Reshaping a minibinder for ribosomal protein uL22

The site on bacterial large ribosomal subunit protein uL22 poses a problem of mixed chemistry. It is crowded with positively charged arginines and lysines, yet among them lie exposed leucine and isoleucine side chains. A binder has to meet both kinds of surface, and every charge it covers gives up some favorable contact with water. Here the starting design is a helical minibinder of 64 residues. All complexes of target and binder described below are models, and the outcomes drawn from them are predictions rather than measurements.

Target sequence: MSKKAVLKHLRMSPRKVRAVAGAMRSNKVGAALDYLTFSKRSAAEPLRKLLKSAIMNASQEKGVDVDNLYVKELRVDVGPTMKRMLHRAKGSATTILKRTSHITIVLGEKA

Starting binder sequence: NEEDMEELEELKDELDDLYDAYWDIFDARKENGEPDENTPEMKKIIDAIVRVQKAIAAIEEANQ

Predicted starting complex, target first:
């Protein structure tokens, strides 16, 4: 199925991505794009770009009407978590986590 | 302990936001070829991270 786009290693926690992704599911792509365009959440921009990529991939098929495309599947997977350990004065140490996400958008076409 | 669990979730959300703020600055500096050093702004974020980590630890210890 060429109605798909994948973003791996997005430097954003799955919690933040899932908060925005929930509002996109099952919506027509136009409504989802509008939601993402006006959202102030940090996850909106990468999701908007990824949705546009999925639409572009879908539109390469002959006979595809973009107005009939909808978000059939949106999956947010946990990516690798990286760590940076910082040593503070007097022997203390602090670990700073870098969380990542993998996102898959699959578009469906309404009959 | 519903109040403690709700406070714990809020602190974990804040911690994730602070982690992201630190890495946003770190990654932008690396992209620009700047040295691997903590700026004053990054140090303020690190201080906030430590305070939130300690608050989380205190709540978790109190609920053992």
């Amino acid at each position: 199925m060429s109605k798909k786009a994948v973003l791996k290693h997005l430097r954003m926690s799955p919690r933040k991505v899932r908060a925005v992704a929930g509002a996109m599911r099952s919506n027509k792509v136009g409504a989802a794009l509008d939601y993402l365009t006006f959202s102030k959440r940090s996850a909106a921009e990468p999701l908007r770009k990824l949705l546009k990529s999925a639409i572009m991939n879908a539109s390469q098929e002959k006979g595809v009407d973009v107005d009939n495309l909808y978000v059939k599947e949106l999956r947010v997977d946990v990516g690798p978590t990286m760590k940076r350990m910082l040593h503070r004065a007097k022997g203390s140490a602090t670990t700073i986590l870098k969380r990542t996400s993998h996102i898959t958008i699959v578009l469906g076409e309404k009959a | 302990n519903e109040e403690d669990m709700e406070e714990l979730e809020e602190l974990k959300d804040e911690l994730d936001d602070l982690y992201d703020a630190y890495w946003d600055i770190f990654d932008a500096r690396k992209e620009n070829g700047e040295p691997d050093e903590n700026t004053p702004e990054m140090k303020k974020i690190i201080d906030a991270i430590v305070r939130v980590q300690k608050a989380i630890a205190a709540i978790e210890e109190a609920n053992q």

In the starting model, the binder's first helix presents aspartates to target Arg11, Arg15, Lys16, Lys98 and Arg99, and aromatic side chains to the strands bearing target Arg84, Ile96 and Leu97. The second helix reaches target Leu86, Arg88 and Thr94 through Ile96. Each variant is compared with the parent sequence, meaning the best design up to that point.

Y22T, in the binder's first helix, makes predicted affinity much lower. Binder Tyr22 rests against target Arg84 and Ile96, whereas the threonine variant cannot be placed reliably on the target. Threonine keeps a hydroxyl but lacks the reach and broad face of the ring, and its branched side chain is less suited to a helix. Either could contribute, and the starting design remains the parent sequence.

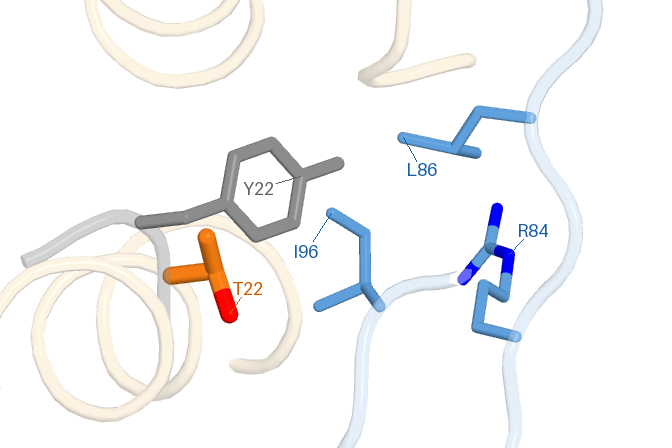
Y22T is shown with the old side chain in gray, the new one in orange, and target Arg84, Leu86 and Ile96 in blue. In every panel, a dashed line is a polar contact in that particular model; some don't hold up in repeat predictions, and the text doesn't count them.

With D27E/Q53K, the modelled interface improves. In the first helix, binder Asp27 forms salt bridges with target Arg11 and Lys98, while Glu27 retains only the link to Arg11. In the second helix, binder Lys53 preserves the hydrogen bond that Gln53 makes to the backbone of target Thr95 and adds a bond to target Thr94.

Neighboring contacts shift too. Binder Asp20 picks up target Lys98, and binder Trp23 trades packing against target Ile96 for Met82 and Lys83, while the salt bridges from binder Asp16 to target Arg99 and from binder Asp24 to target Arg11 disappear. Because the substitutions arrive together, neither can take the credit alone. Both enter the parent sequence.

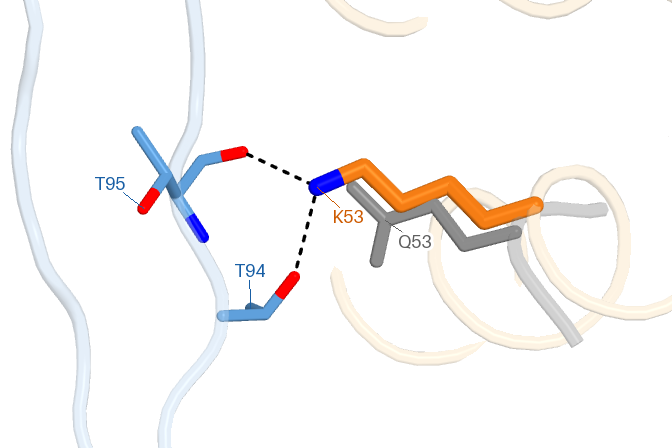
The Q53K substitution is shown beside target Thr94 and Thr95.

W23E/F26Y is predicted to be severely damaging. In the parent sequence, binder Trp23 extends from the first helix to touch target Met82, Lys83, Arg84, Leu97 and Lys98, and it hydrogen bonds to the target backbone at Ile96 and Leu97. Binder Phe26, a helical turn away, leans on target Arg84. The variant yields no dependable complex and is discarded, though this comparison alone cannot divide the blame.

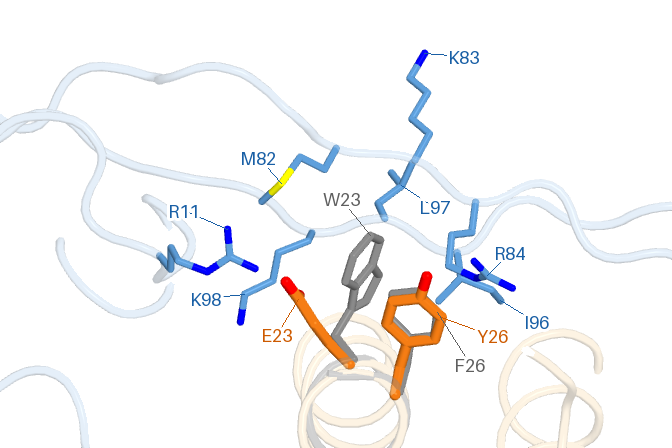
W23E/F26Y is laid onto the parent's pose, near target residues including Arg84, Ile96, Leu97 and Lys98.

W23E by itself also gives far lower predicted affinity, so the change at binder position 26 is not needed for such a loss. Again the model finds no convincing arrangement. A glutamate might seem a natural partner for a basic target, but it probably cannot replace the broad ring that lies across these strands. Binder Trp23 stays.

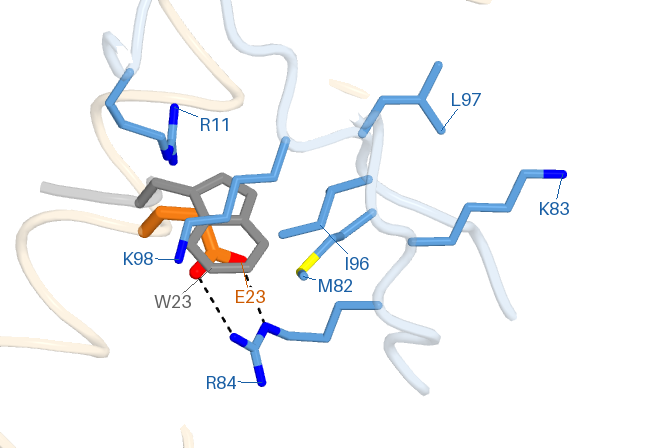
W23E is shown among target Arg11, Met82 to Arg84, and Ile96 to Lys98.

The predicted effect of K53A is negative. Binder Lys53 hydrogen bonds to target Thr94 and the backbone of Thr95, while alanine makes no persistent contact. Binder Asp20 also loses target Lys98, and binder Trp23 shifts its packing from target Met82 to Ile96. A long polar side chain appears useful here, so lysine is retained, although a comparison with alanine does not establish that it beats the original glutamine.

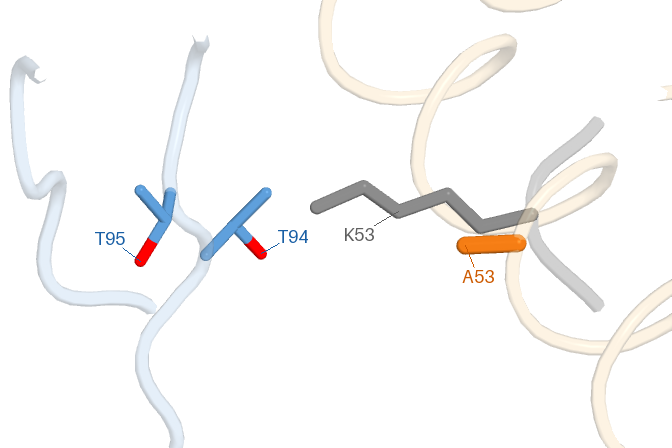
K53A is shown next to target Thr94 and Thr95.

With E27K, the modelled interface deteriorates sharply. Binder Glu27 forms a salt bridge with target Arg11, and reversing its charge leaves the binder without a trustworthy placement. The likely cause is that attraction turns into repulsion, with target Lys98 nearby as well. The parent sequence keeps its glutamate.

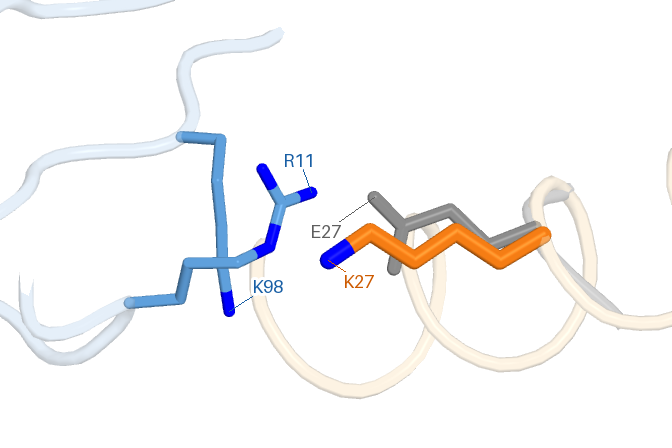
E27K is superimposed on the parent's pose beside target Arg11 and Lys98.

Predicted affinity is lower for D16W, in the first helix. Binder Asp16 hydrogen bonds to Ser13 in a target loop, whereas tryptophan settles against target Leu97 and Arg99. Meanwhile, binder Glu9 and Lys12 lose their contacts with target Arg15. The new packing seems not to repay the loss of an acidic group and the disturbance along the helix, which shows why a substitution must be judged across the whole interface. It is not carried forward.

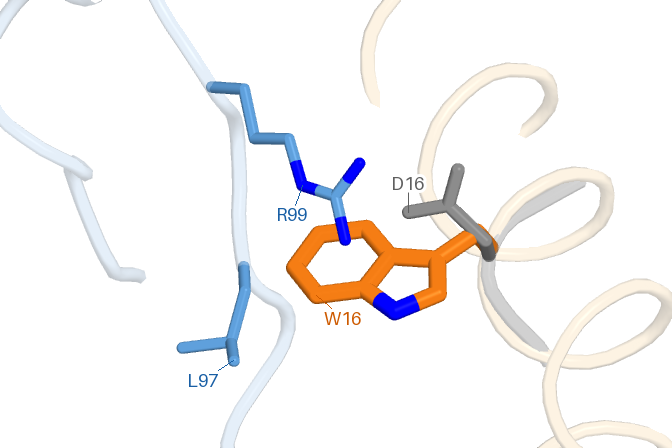
D16W is shown with target Leu97 and Arg99, with the old binder laid onto the new pose.

W23Y has a strongly negative predicted effect. The extensive strand contacts of binder Trp23 give way to a complex too uncertain to interpret. Tyrosine is aromatic and can donate a hydrogen bond, but its ring is smaller and its donor sits in a different place. Aromatic character alone is apparently insufficient, and the parent sequence is unchanged.

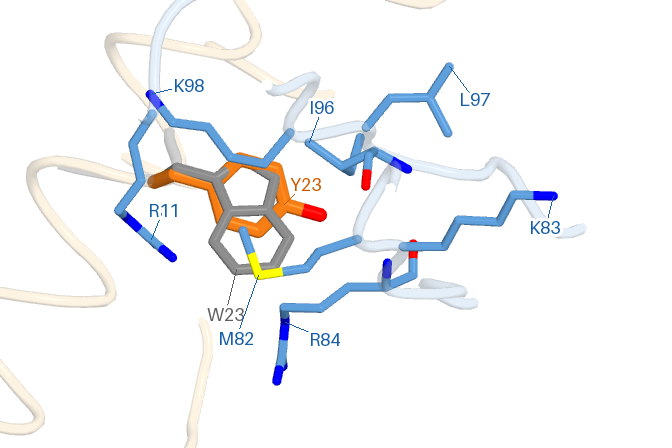
W23Y is laid onto the parent's pose among target Arg11, Met82 to Arg84, and Ile96 to Lys98.

For W23M, predicted affinity is much lower. Here the model does show what changes: binder Met23 touches target Ile96 and Lys98, but lacks tryptophan's backbone hydrogen bonds and its packing against target Met82, Lys83, Arg84 and Leu97. Neighboring binder Tyr22 also loses its hydrogen bond to target Arg84. A flexible nonpolar chain seems to do only part of the job, so tryptophan is kept.

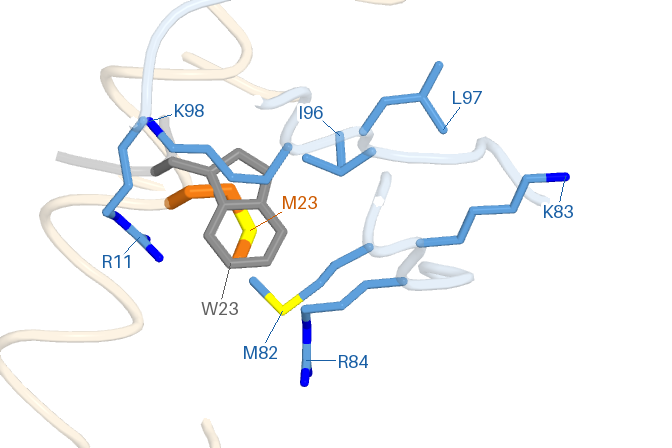
W23M is shown with target residues including Arg84, Ile96, Leu97 and Lys98.

W23D is predicted to be highly damaging and is set aside. No reliable binding arrangement emerges to replace the one around binder Trp23. Aspartate is even shorter than glutamate, and the result supports the inference that complementary charge cannot make up for lost packing and hydrogen bonding at this position.

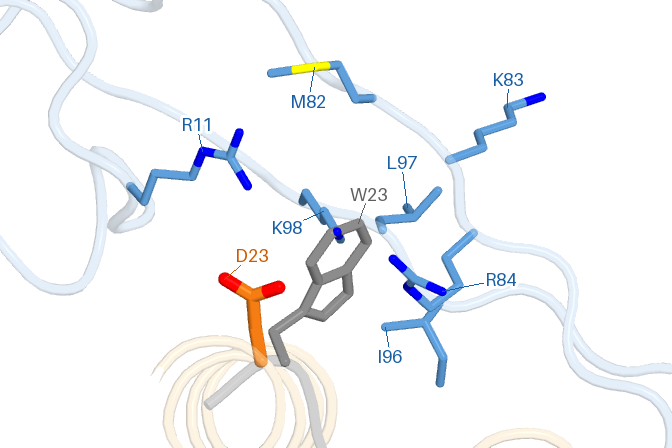
W23D appears beside target Arg11, Met82 to Arg84, and Ile96 to Lys98.

The modelled interface deteriorates greatly with W23I, and the binder's position on the target becomes uncertain. Isoleucine is hydrophobic, but it is compact and branched, with no side-chain hydrogen bond donor. Taken together, the replacements suggest that the target strands favor tryptophan's particular combination of size, flatness and hydrogen bonding. Binder Trp23 remains in the parent sequence.

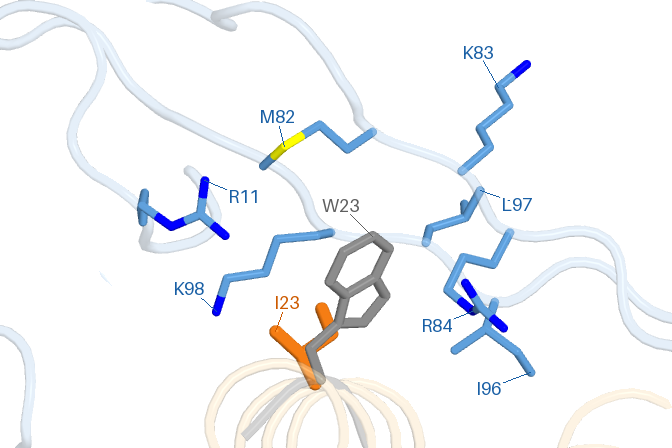
W23I is overlaid on the parent's pose near target residues including Arg84, Ile96, Leu97 and Lys98.

Y19M is predicted to be tolerated, with essentially no change in affinity. Like binder Tyr19 in the first helix, methionine lies against target Ile96 and Leu97. Elsewhere, binder Asp16 gains a salt bridge to target Arg15, binder Trp23 gains packing against target Ile96, and target Lys98 switches from binder Asp20 to Glu27. Nonpolar coverage may matter more at position 19 than the ring or its hydroxyl. With no clear gain, the parent sequence keeps tyrosine.

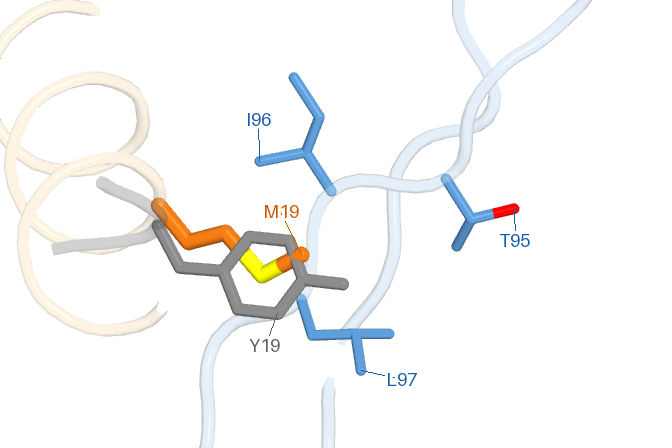
Y19M is shown against target Thr95, Ile96 and Leu97.

Y22Q lowers predicted affinity by a wide margin. In this parent sequence, binder Tyr22 hydrogen bonds to target Arg84 and touches target Leu86 and Ile96, while the glutamine variant has no well-defined placement. Glutamine is longer than threonine and comfortable in a helix, so loss of the ring is the simpler explanation for both results. Tyrosine is retained.

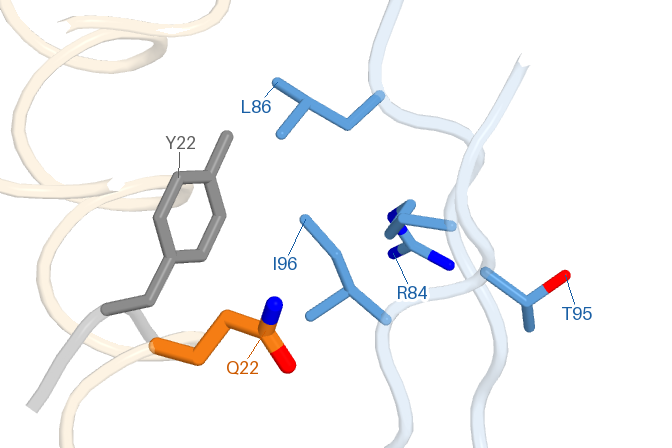
Y22Q is shown with target Arg84, Leu86, Thr95 and Ile96.

D13F, in the first helix, is predicted to be advantageous. Binder Asp13 forms a salt bridge with target Arg15, whereas phenylalanine spreads over Arg15, Lys16 and Ala19 on a target helix. Binder Asp16 now pairs with target Arg15 and Arg99 and sits against Ser13. In exchange, binder Glu9 loses a backbone hydrogen bond with target Arg15, binder Asp20 loses target Lys98, and binder Trp23 loses target Met82.

Arginine and lysine carry hydrocarbon stems beneath their charged tips. The ring plausibly benefits from covering those stems while a neighboring acid takes over the charge pairing. Phe13 joins the parent sequence.

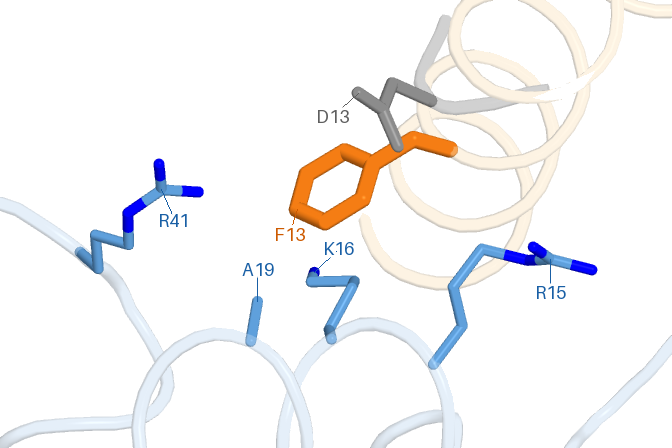
D13F is shown beside target Arg15, Lys16, Ala19 and Arg41.

N38M leaves predicted affinity about the same. Binder position 38 lies in the loop between the helices, and both asparagine and methionine only graze target Leu86. Added hydrophobicity probably offers little where so little surface meets the target. The substitution is not adopted.

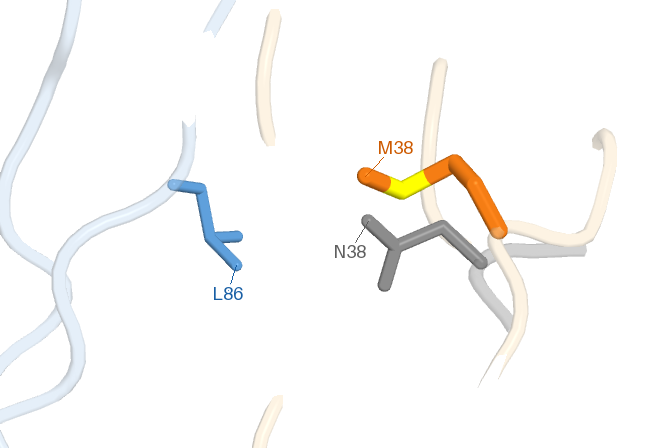
N38M is shown near target Leu86.

Predicted affinity is higher with F26V. Binder Phe26 rests on target Arg84, which the smaller valine hardly reaches. Binder Asp20 gains contact with target Met12, while binder Asp16 loses its hydrogen bond to target Ser13 and binder Tyr22 loses contact with target Leu86. These contacts do not readily explain the gain. Val26 is carried into the parent sequence.

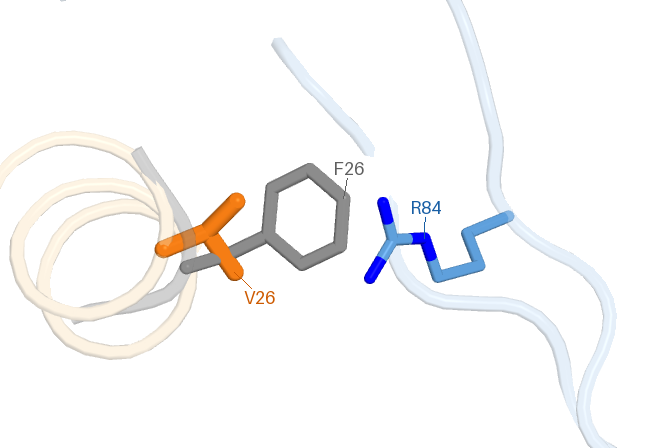
F26V is shown next to target Arg84.

W23Y, repeated in this updated parent sequence, is again predicted to be severely damaging. Binder Trp23 here touches target Arg11, Arg84, Ile96, Leu97 and Lys98 and hydrogen bonds to the backbone of Leu97, while the tyrosine variant cannot be positioned with any assurance. The substitutions at binder positions 13 and 26 do not appear to relax the need for tryptophan, which stays.

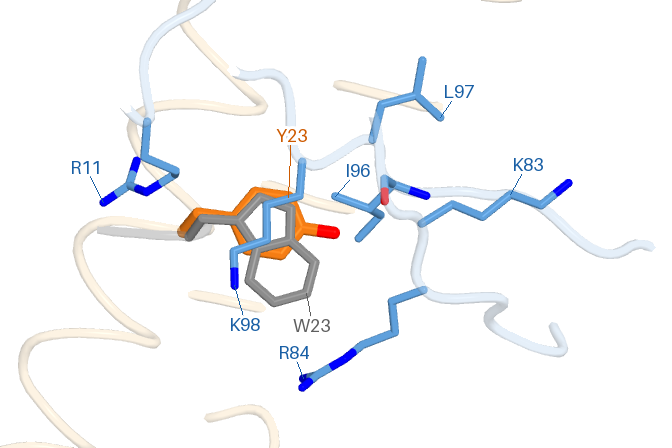
W23Y is laid onto the parent's pose with target Arg11, Lys83, Arg84 and Ile96 to Lys98.

The best design overall carries D13F/F26V/D27E/Q53K. Its predicted affinity is far higher than that of the starting design, and its interface is modelled with confidence.

Final binder sequence: NEEDMEELEELKFELDDLYDAYWDIVEARKENGEPDENTPEMKKIIDAIVRVKKAIAAIEEANQ

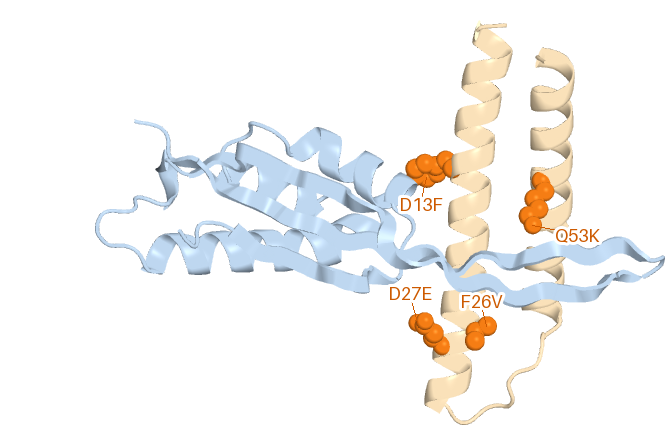
The whole final complex is shown with the target in pale blue, the binder in pale orange, and side chains that differ from the start as orange spheres.

Against this target, the predictions favor an aromatic center on the binder's first helix. Tryptophan at position 23 spans the target strands and bonds to their backbone, and tyrosine at 22 engages target Arg84 and Ile96. Binder position 19 accepts either tyrosine or methionine over target Ile96 and Leu97, while position 13 does better with phenylalanine than aspartate against the target helix. On the binder's second helix, lysine at 53 reaches target Thr94 and Thr95, and Ile46, Ile49 and Val50 supply nonpolar contacts that these variants leave untested.

Around that center, the predictions favor acids facing the target's positive charges, notably binder Asp16 near target Arg15 and Arg99 and binder Glu27 near target Arg11. Binder Glu9, Asp17, Asp20, Asp24, Asp36 and Asp47 also form modelled salt bridges, though their individual worth is unknown. At the margins, valine is preferred to phenylalanine at binder position 26, and methionine adds nothing evident at 38. The changes to avoid in the binder are replacing Trp23, exchanging Tyr22 for a smaller polar residue, reversing the charge at 27, putting tryptophan at 16, and trimming Lys53 to alanine.